The target was isoform 2 of protein FAM185A from Murinae, represented by this sequence: MFGRLPPCASRVRAGALVGALGARTCGSSGAQRQGSAPDDSGAGLARGALREWTLQVSPFGRLRARLPCHLAVRPLDPLAHPDGDRVQVAVCGVEHVARGLDSLQVKYDADRQEMAILSDDIDPQASVEVNAPVKFDLSIESSGSGSVKVQNIECDSCKIDTEQGTSILQSVKSQKLHVQTKGGDVICCGTVYGNIDIHASDKSVRLKCS

The starting design was a 74-residue minibinder: SKEKEEKLKIILEQFEHPKWFFGDAFEGMEEKEAYEWLERPFYNIVKINPELFELFSEEEKEALKEYYISLILQ

The two are predicted to dock like this:
């Protein structure tokens, strides 16, 4: 019934999410601070993070997210954090996305080893970007048009629920991989392995191959 | 009009997420196929923001769609 999706592409896509999180360190330098410096990014993306978190966590645990906006998850940089014991969270978007940021809960429960990222009120244009330990299990719910991207995660359980947004799974290994959408697309690329269960329209699933 | 111009500015802000989000997911895909995959994300923006698009004709929405897709496929 379930099987391993074929490898999609031989190329590796380098994400820029770590660069967005690094903006907080630039702010701490003080010399070339300025909110306007990010607008030179040019790529049609808002520059810099509106808000950032770095939390110390167990290297083994889970991420639970429930958001009405966009979410991207990638592994914590092993060169920067060789112990693999951090979660970095950034909220990005255009300036008016700041609405609702106070309602965003970014909390780690050490007893449950659970990183929670929760909001009902954040602007749908927001993008929440997460660097998490590579072995974290994932439980992600993105409502409305919120899209979800998961890159280079290797876990036991990965569950993604969207309404109208697109789910992108790039190089994901999971014993159980469950993706469900009411009306969005599901795009798998790179190597995607595991017991894969995708509930979407047949015309809404794309497997990208090299 | 002034109201239409203000709404257009807000609409164009909605397009900034898709470029970084999709990244190179469509690299190597024929342009016609990529266009088909990107129409749904565009119309989801319209569906969620009916008040932003109410002053725009179907022809103008088509031009906005073509611009949205061109930003992503650059």
């Amino acid at each position: 019934m379930f099987g391993r999706l074929p490898p999609c592409a031989s190329r590796v896509r380098a994400g820029a999410l770590v660069g967005a999180l690094g903006a907080r360190t630039c702010g701490s330098s003080g010399a070339q601070r300025q909110g306007s410096a990010p607008d030179d990014s040019g790529a049609g993306l808002a520059r810099g993070a509106l808000r950032e978190w770095t939390l110390q966590v167990s290297p083994f645990g889970r991420l639970r997210a429930r958001l009405p906006c966009h979410l991207a998850v990638r592994p914590l940089d092993p060169l920067a954090h060789p112990d693999g014991d951090r979660v970095q969270v950034a909220v990005c978007g255009v300036e008016h996305v700041a609405r609702g940021l106070d309602s965003l809960q970014v909390k780690y429960d050490a007893d449950r080893q659970e990183m929670a990222i929760l909001s009902d009120d954040i602007d749908p244009q927001a993008s929440v970007e997460v660097n998490a330990p590579v072995k974290f299990d994932l439980s992600i719910e993105s409502s409305g048009s919120g899209s979800v991207k998961v890159q280079n995660i290797e876990c036991d359980s990965c569950k993604i629920d969207t309404e109208q947004g697109t789910s992108i799974l790039q190089s994901v290994k999971s014993q159980k991989l469950h993706v469900q959408t009411k009306g969005g697309d599901v795009i798998c690329c790179g190597t995607v392995y595991g017991n894969i269960d995708i509930h979407a329209s047949d015309k809404s699933v794309r497997l990208k191959c090299s | 009009s002034k109201e239409k111009e203000e709404k257009l500015k807000i609409i164009l802000e909605q397009f900034e997420h898709p470029k970084w989000f999709f990244g190179d997911a469509f690299e190597g895909m024929e342009e016609k196929e990529a266009y088909e995959w990107l129409e749904r994300p565009f119309y989801n923006i319209v569906k969620i923001n009916p008040e932003l698009f109410e002053l725009f004709s179907e022809e103008e929405k088509e031009a906005l769609k073509e611009y949205y897709i061109s930003l992503i496929l650059q």

The site lay across the target's strands and adjoining loops. The strands presented H70, A72, S147 to K149, I168, D185, I187 and R206, while the loops contributed V94, H96, Q125, S145 and Q164. All structures and binding effects described here were computed, not measured. Each variant was compared with the parent sequence, meaning the best design up to that point.

## Variant 1: F22K

The substitution F22K was predicted to destabilize binding. Binder F22, in helix 1, had only grazed target R13 and I168, yet with lysine there the binder could not be placed reliably. Exchanging an aromatic ring for a flexible, charged chain may have cost more nonpolar packing than those light contacts suggested. F22 was retained.

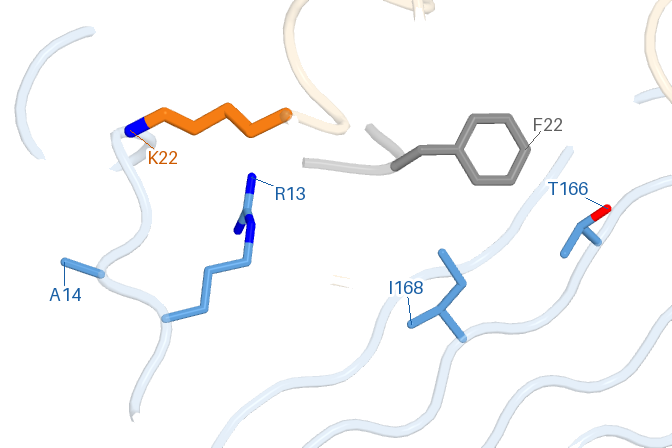
F22K laid onto the parent's pose near target R13, T166 and I168, with the old side chain gray, the new one orange and target residues blue. In every panel, a dashed line is a polar contact in that particular model; the discussion ignores those that don't recur across predictions.

## Variant 2: Q14L

With Q14L, predicted binding improved. Binder Q14, in helix 1, had rested against target Q125 and hydrogen-bonded to it. Leucine kept the packing without the bond, and the binder shifted position. A nonpolar surface apparently served better here than that hydrogen bond, and Q14L entered the parent sequence.

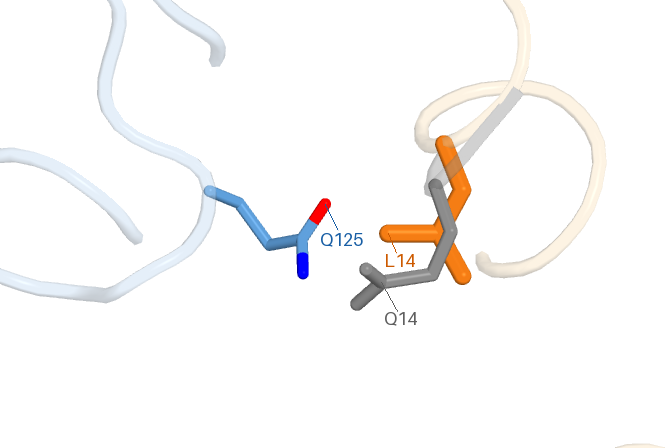
Q14L beside target Q125.

## Variant 3: F22N

Adding F22N was expected to make binding far weaker. In the new parent sequence, binder F22 lay against target I168, whereas asparagine left no dependable model of the complex. Taken with the lysine result, this suggested a need for a hydrophobic side chain opposite the target's isoleucine. The variant was dropped.

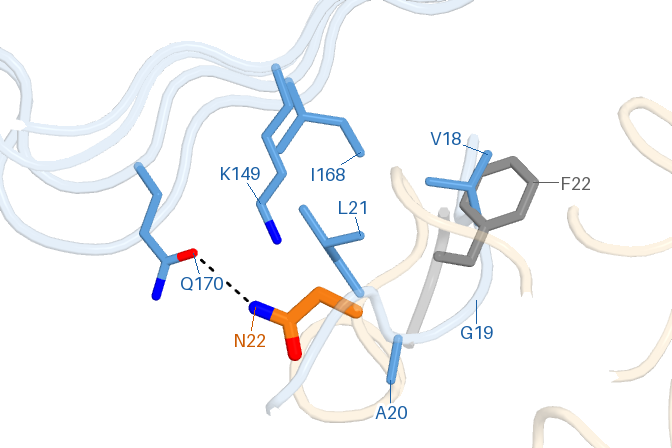
F22N with target residues including K149, I168 and Q170.

## Variant 4: F26D

F26D was flagged for a large predicted loss of affinity. Binder F26, in the loop after helix 1, had no consistent target contact, so the contacts did not explain why aspartate left the binding arrangement uncertain. The ring may have supported the binder's own fold. F26 stayed.

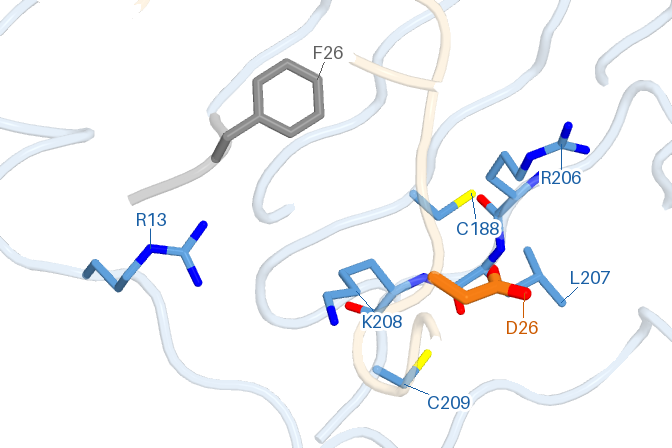
F26D laid onto the parent's pose, with target C188 and R206 to C209.

## Variant 5: F21V

Once F21V was introduced, the modelled interaction weakened. Binder F21, in helix 1, had nestled against target S147, V148, K149, T166 and I168, with a backbone hydrogen bond to K149. The valine variant had no well-defined placement and was discarded. Although hydrophobic, valine was probably too short to cover this strand surface.

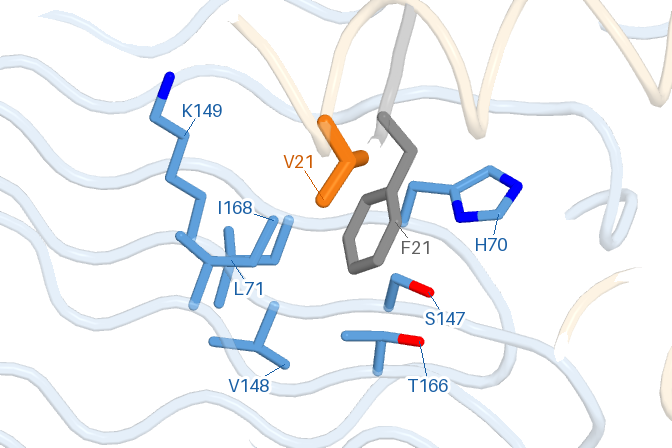
F21V among target H70, L71, S147 to K149, T166 and I168.

## Variant 6: L14E

Carrying L14E, the binder was impaired in predicted binding. Binder L14 had leaned on target Q125, and glutamate gave no trustworthy bound structure. Leucine had now outranked both a neutral polar residue and a charged one, consistent with a preference for nonpolar character, and it was kept.

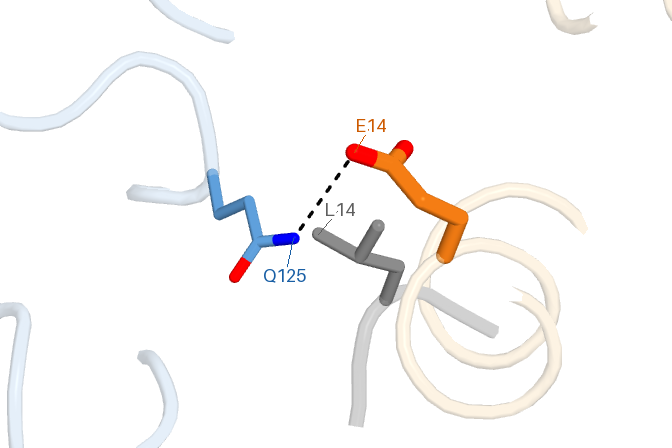
L14E beside target Q125.

## Variant 7: W20H

W20H was computed to stabilize binding. Binder W20, in helix 1, had pressed against target A72 and E129, while histidine only brushed target R33, G44 and K149. The binder moved, and its R40 gained a hydrogen bond to the backbone of target G183. The smaller, more polar ring may have allowed a better fit elsewhere. W20H was carried forward.

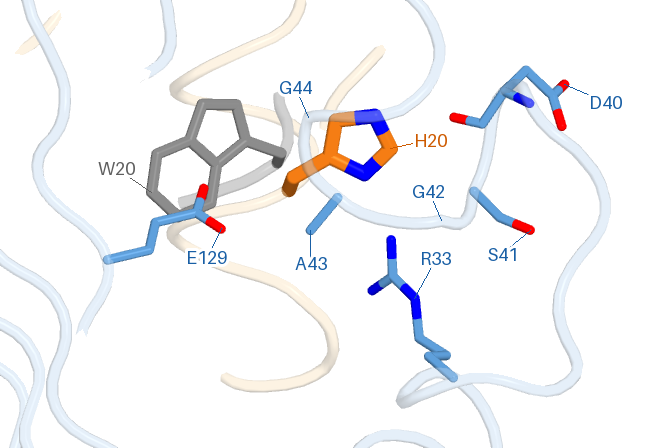
W20H with target R33, D40 to G44 and E129.

## Variant 8: I10N

With I10N, predicted binding deteriorated. Binder I10, in helix 1, had made glancing contact with target H96, whereas asparagine found no lasting partner. The pose changed, and binder E13 lost its contact with target V94. Isoleucine may have helped seat this stretch, which asparagine, a poor helix former, could have unsettled. I10 was retained.

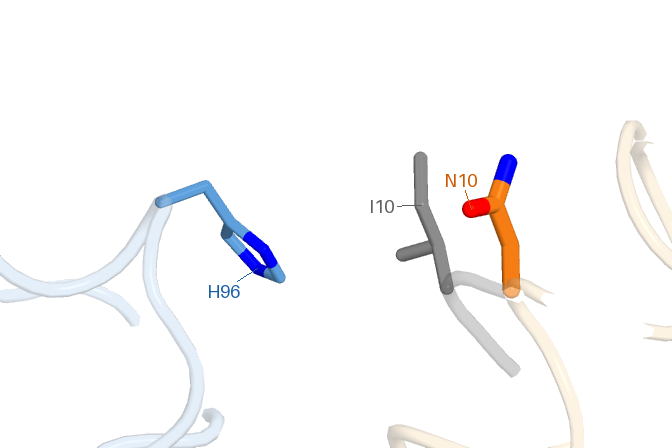
I10N beside target H96.

## Variant 9: N44I

Adding N44I was expected to leave binding about the same. Binder N44, in helix 2, had touched target S145 and hydrogen-bonded to the backbone of target Q164. In the shifted complex, isoleucine lay against Q164 and binder R40 gained a bond to that residue's backbone, perhaps offsetting the loss. The parent sequence kept N44.

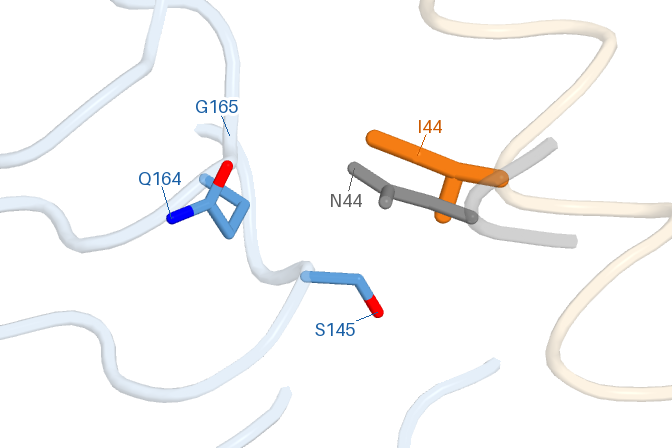
N44I with target S145, Q164 and G165.

## Variant 10: F21Q

For F21Q, the prediction pointed to a large loss of affinity. The parent's F21 still covered target S147 to K149 and I168, but the glutamine variant could not be positioned with any certainty and was rejected. Neither a small hydrophobic residue nor a longer polar one had replaced phenylalanine, suggesting that both size and nonpolar character mattered.

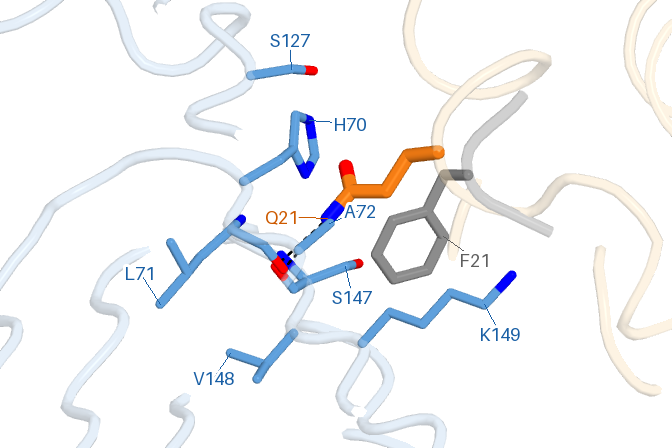
F21Q among target H70 to A72, S127 and S147 to K149.

## Variant 11: W37I+L71Y

Once W37I+L71Y was introduced, the modelled interaction strengthened. Binder W37, in helix 2, had contacted target R206, and isoleucine reached target D185 and I187 as well. Binder position 71, in helix 4, had no persistent target contact before or after.

As the binder resettled, its F22 met target T166 and its E33 met target R206. Binder E13 lost contact with target V94, and binder E27 lost a backbone hydrogen bond to target K208. A closer fit of the compact isoleucine was plausible, but neither substitution was tested alone, so neither could be credited. Both were carried forward.

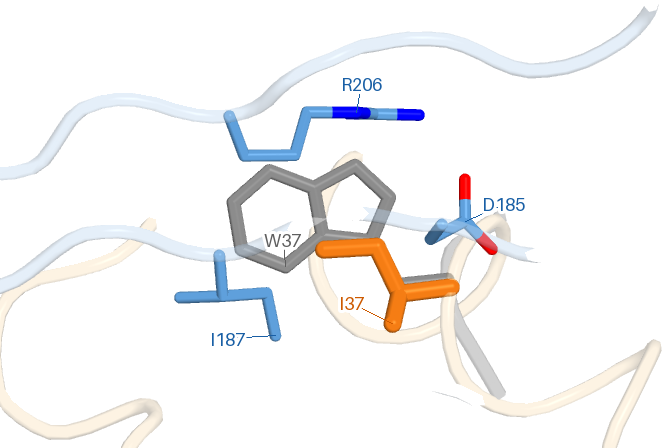
W37I with target D185, I187 and R206, the previous binder laid onto the new pose.

## Variant 12: P18N

Carrying P18N, the binder improved in predicted binding. Binder P18, in helix 1, had made no regular target contact, and asparagine only skimmed target H70 and Q125. In the altered pose, however, binder H17 met target C92 and hydrogen-bonded to the Q125 backbone, while binder E13 regained target V94. Binder F22 parted from target T166, and binder N49 lost a hydrogen bond to target Q125.

Proline constrains the backbone and lacks an amide hydrogen, so replacing it may have let the helix settle against the target. P18N joined the parent sequence.

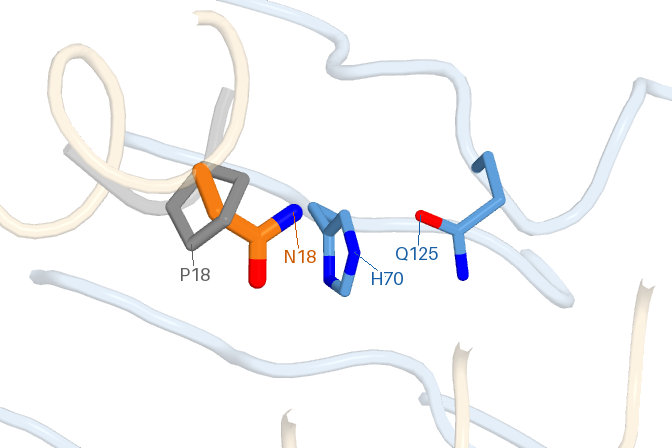
P18N with target H70 and Q125, the previous binder laid onto the new pose.

## Variant 13: H17M

H17M was computed to be roughly neutral for binding. Binder H17, in helix 1, had touched target C92 and hydrogen-bonded to target S127 and the Q125 backbone. With the binder repositioned, methionine instead lay along target G93, V94 and V97. Nonpolar packing seemingly compensated for the polar bonds. H17 was kept.

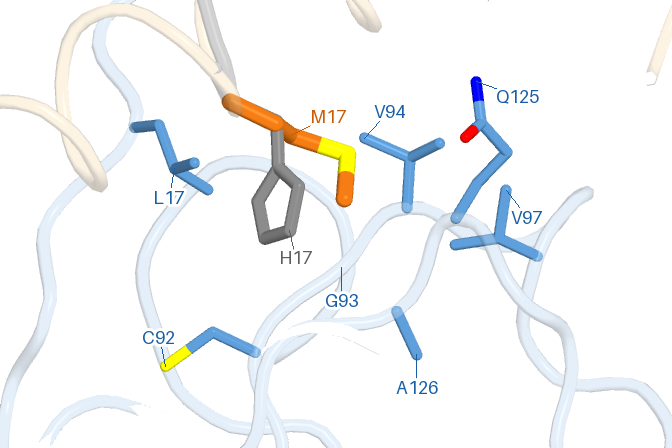
H17M with target C92 to V94, V97 and Q125, the previous binder laid onto the new pose.

## Variant 14: G28A

With G28A, predicted binding held about steady. Neither glycine nor alanine at this binder loop position consistently engaged the target. The pose shifted, bringing binder L8 against target L21 and forming salt bridges from binder E33 and E36 to target K208 and R206, respectively. These additions brought no clear benefit, possibly because exposed salt bridges compete with water. G28 remained.

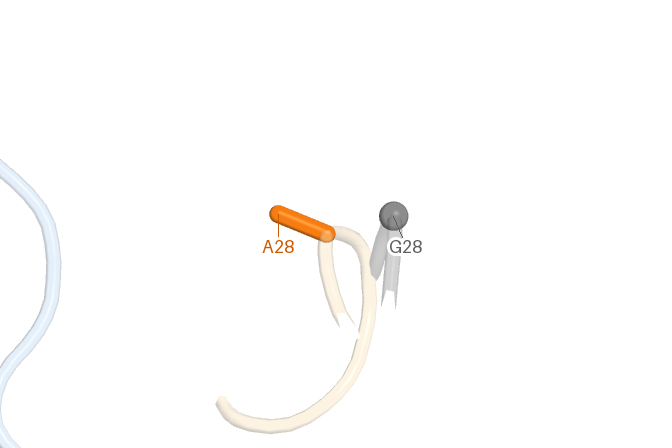
G28A with the previous binder laid onto the new pose and no target residue close enough to draw.

## Variant 15: I48D

Adding I48D was expected to make binding tighter. Binder I48, in helix 2, had rested on target P124 and Q125. Aspartate kept the P124 contact and hydrogen-bonded to target Q125 and S145, and in the adjusted pose binder N44 gained a bond to the backbone of target Q164. A carboxylate probably suited these amide and hydroxyl groups better than a hydrocarbon did. I48D was adopted.

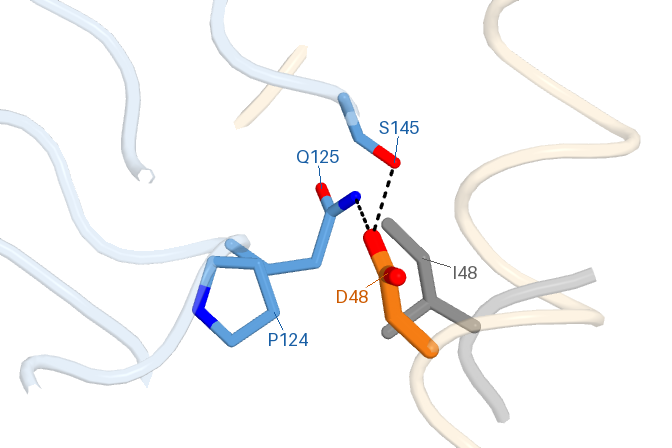
I48D with target P124, Q125 and S145.

## The resulting design

The best design carried Q14L+P18N+W20H+W37I+I48D+L71Y. It was predicted to bind far better than the start, through a confidently modelled interface.

Its sequence was: SKEKEEKLKIILELFEHNKHFFGDAFEGMEEKEAYEILERPFYNIVKDNPELFELFSEEEKEALKEYYISYILQ

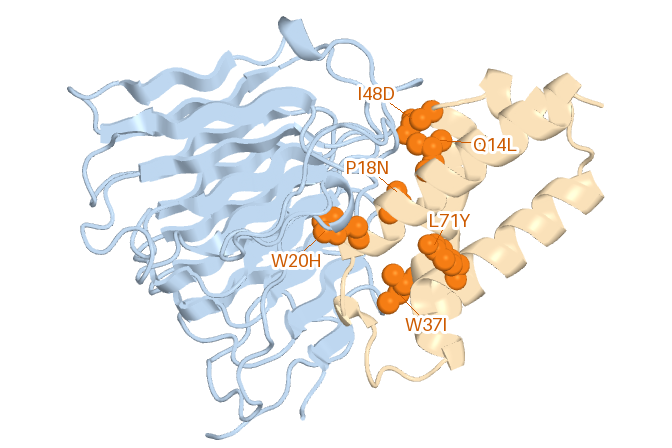
The whole final complex, with the target pale blue, the binder pale orange and side chains that differ from the start as orange spheres.

On the target's strands, the predictions favored aromatic residues from binder helix 1: F21 against target H70 to A72 and S147 to K149, and F22 against target I168. They also favored phenylalanine at binder loop position 26, which finally lay against target I187. Toward target V94, H96 and Q125, the aliphatic binder residues I10 and L14 were preferred. Binder I37 fitted against target D185, I187 and R206, although it was tested only alongside L71Y.

Around this nonpolar core, the predictions favored polar partners for polar target groups: binder N18 for target Q125, binder H20 for target E129, and binder D48 for target Q125 and S145. Binder positions 17 and 44 accepted either hydrogen bonding or nonpolar packing. The choices to avoid in the binder were polar or charged replacements at 10, 14, 21, 22 and 26, a small side chain at 21, proline at 18 and bulky tryptophan at 20.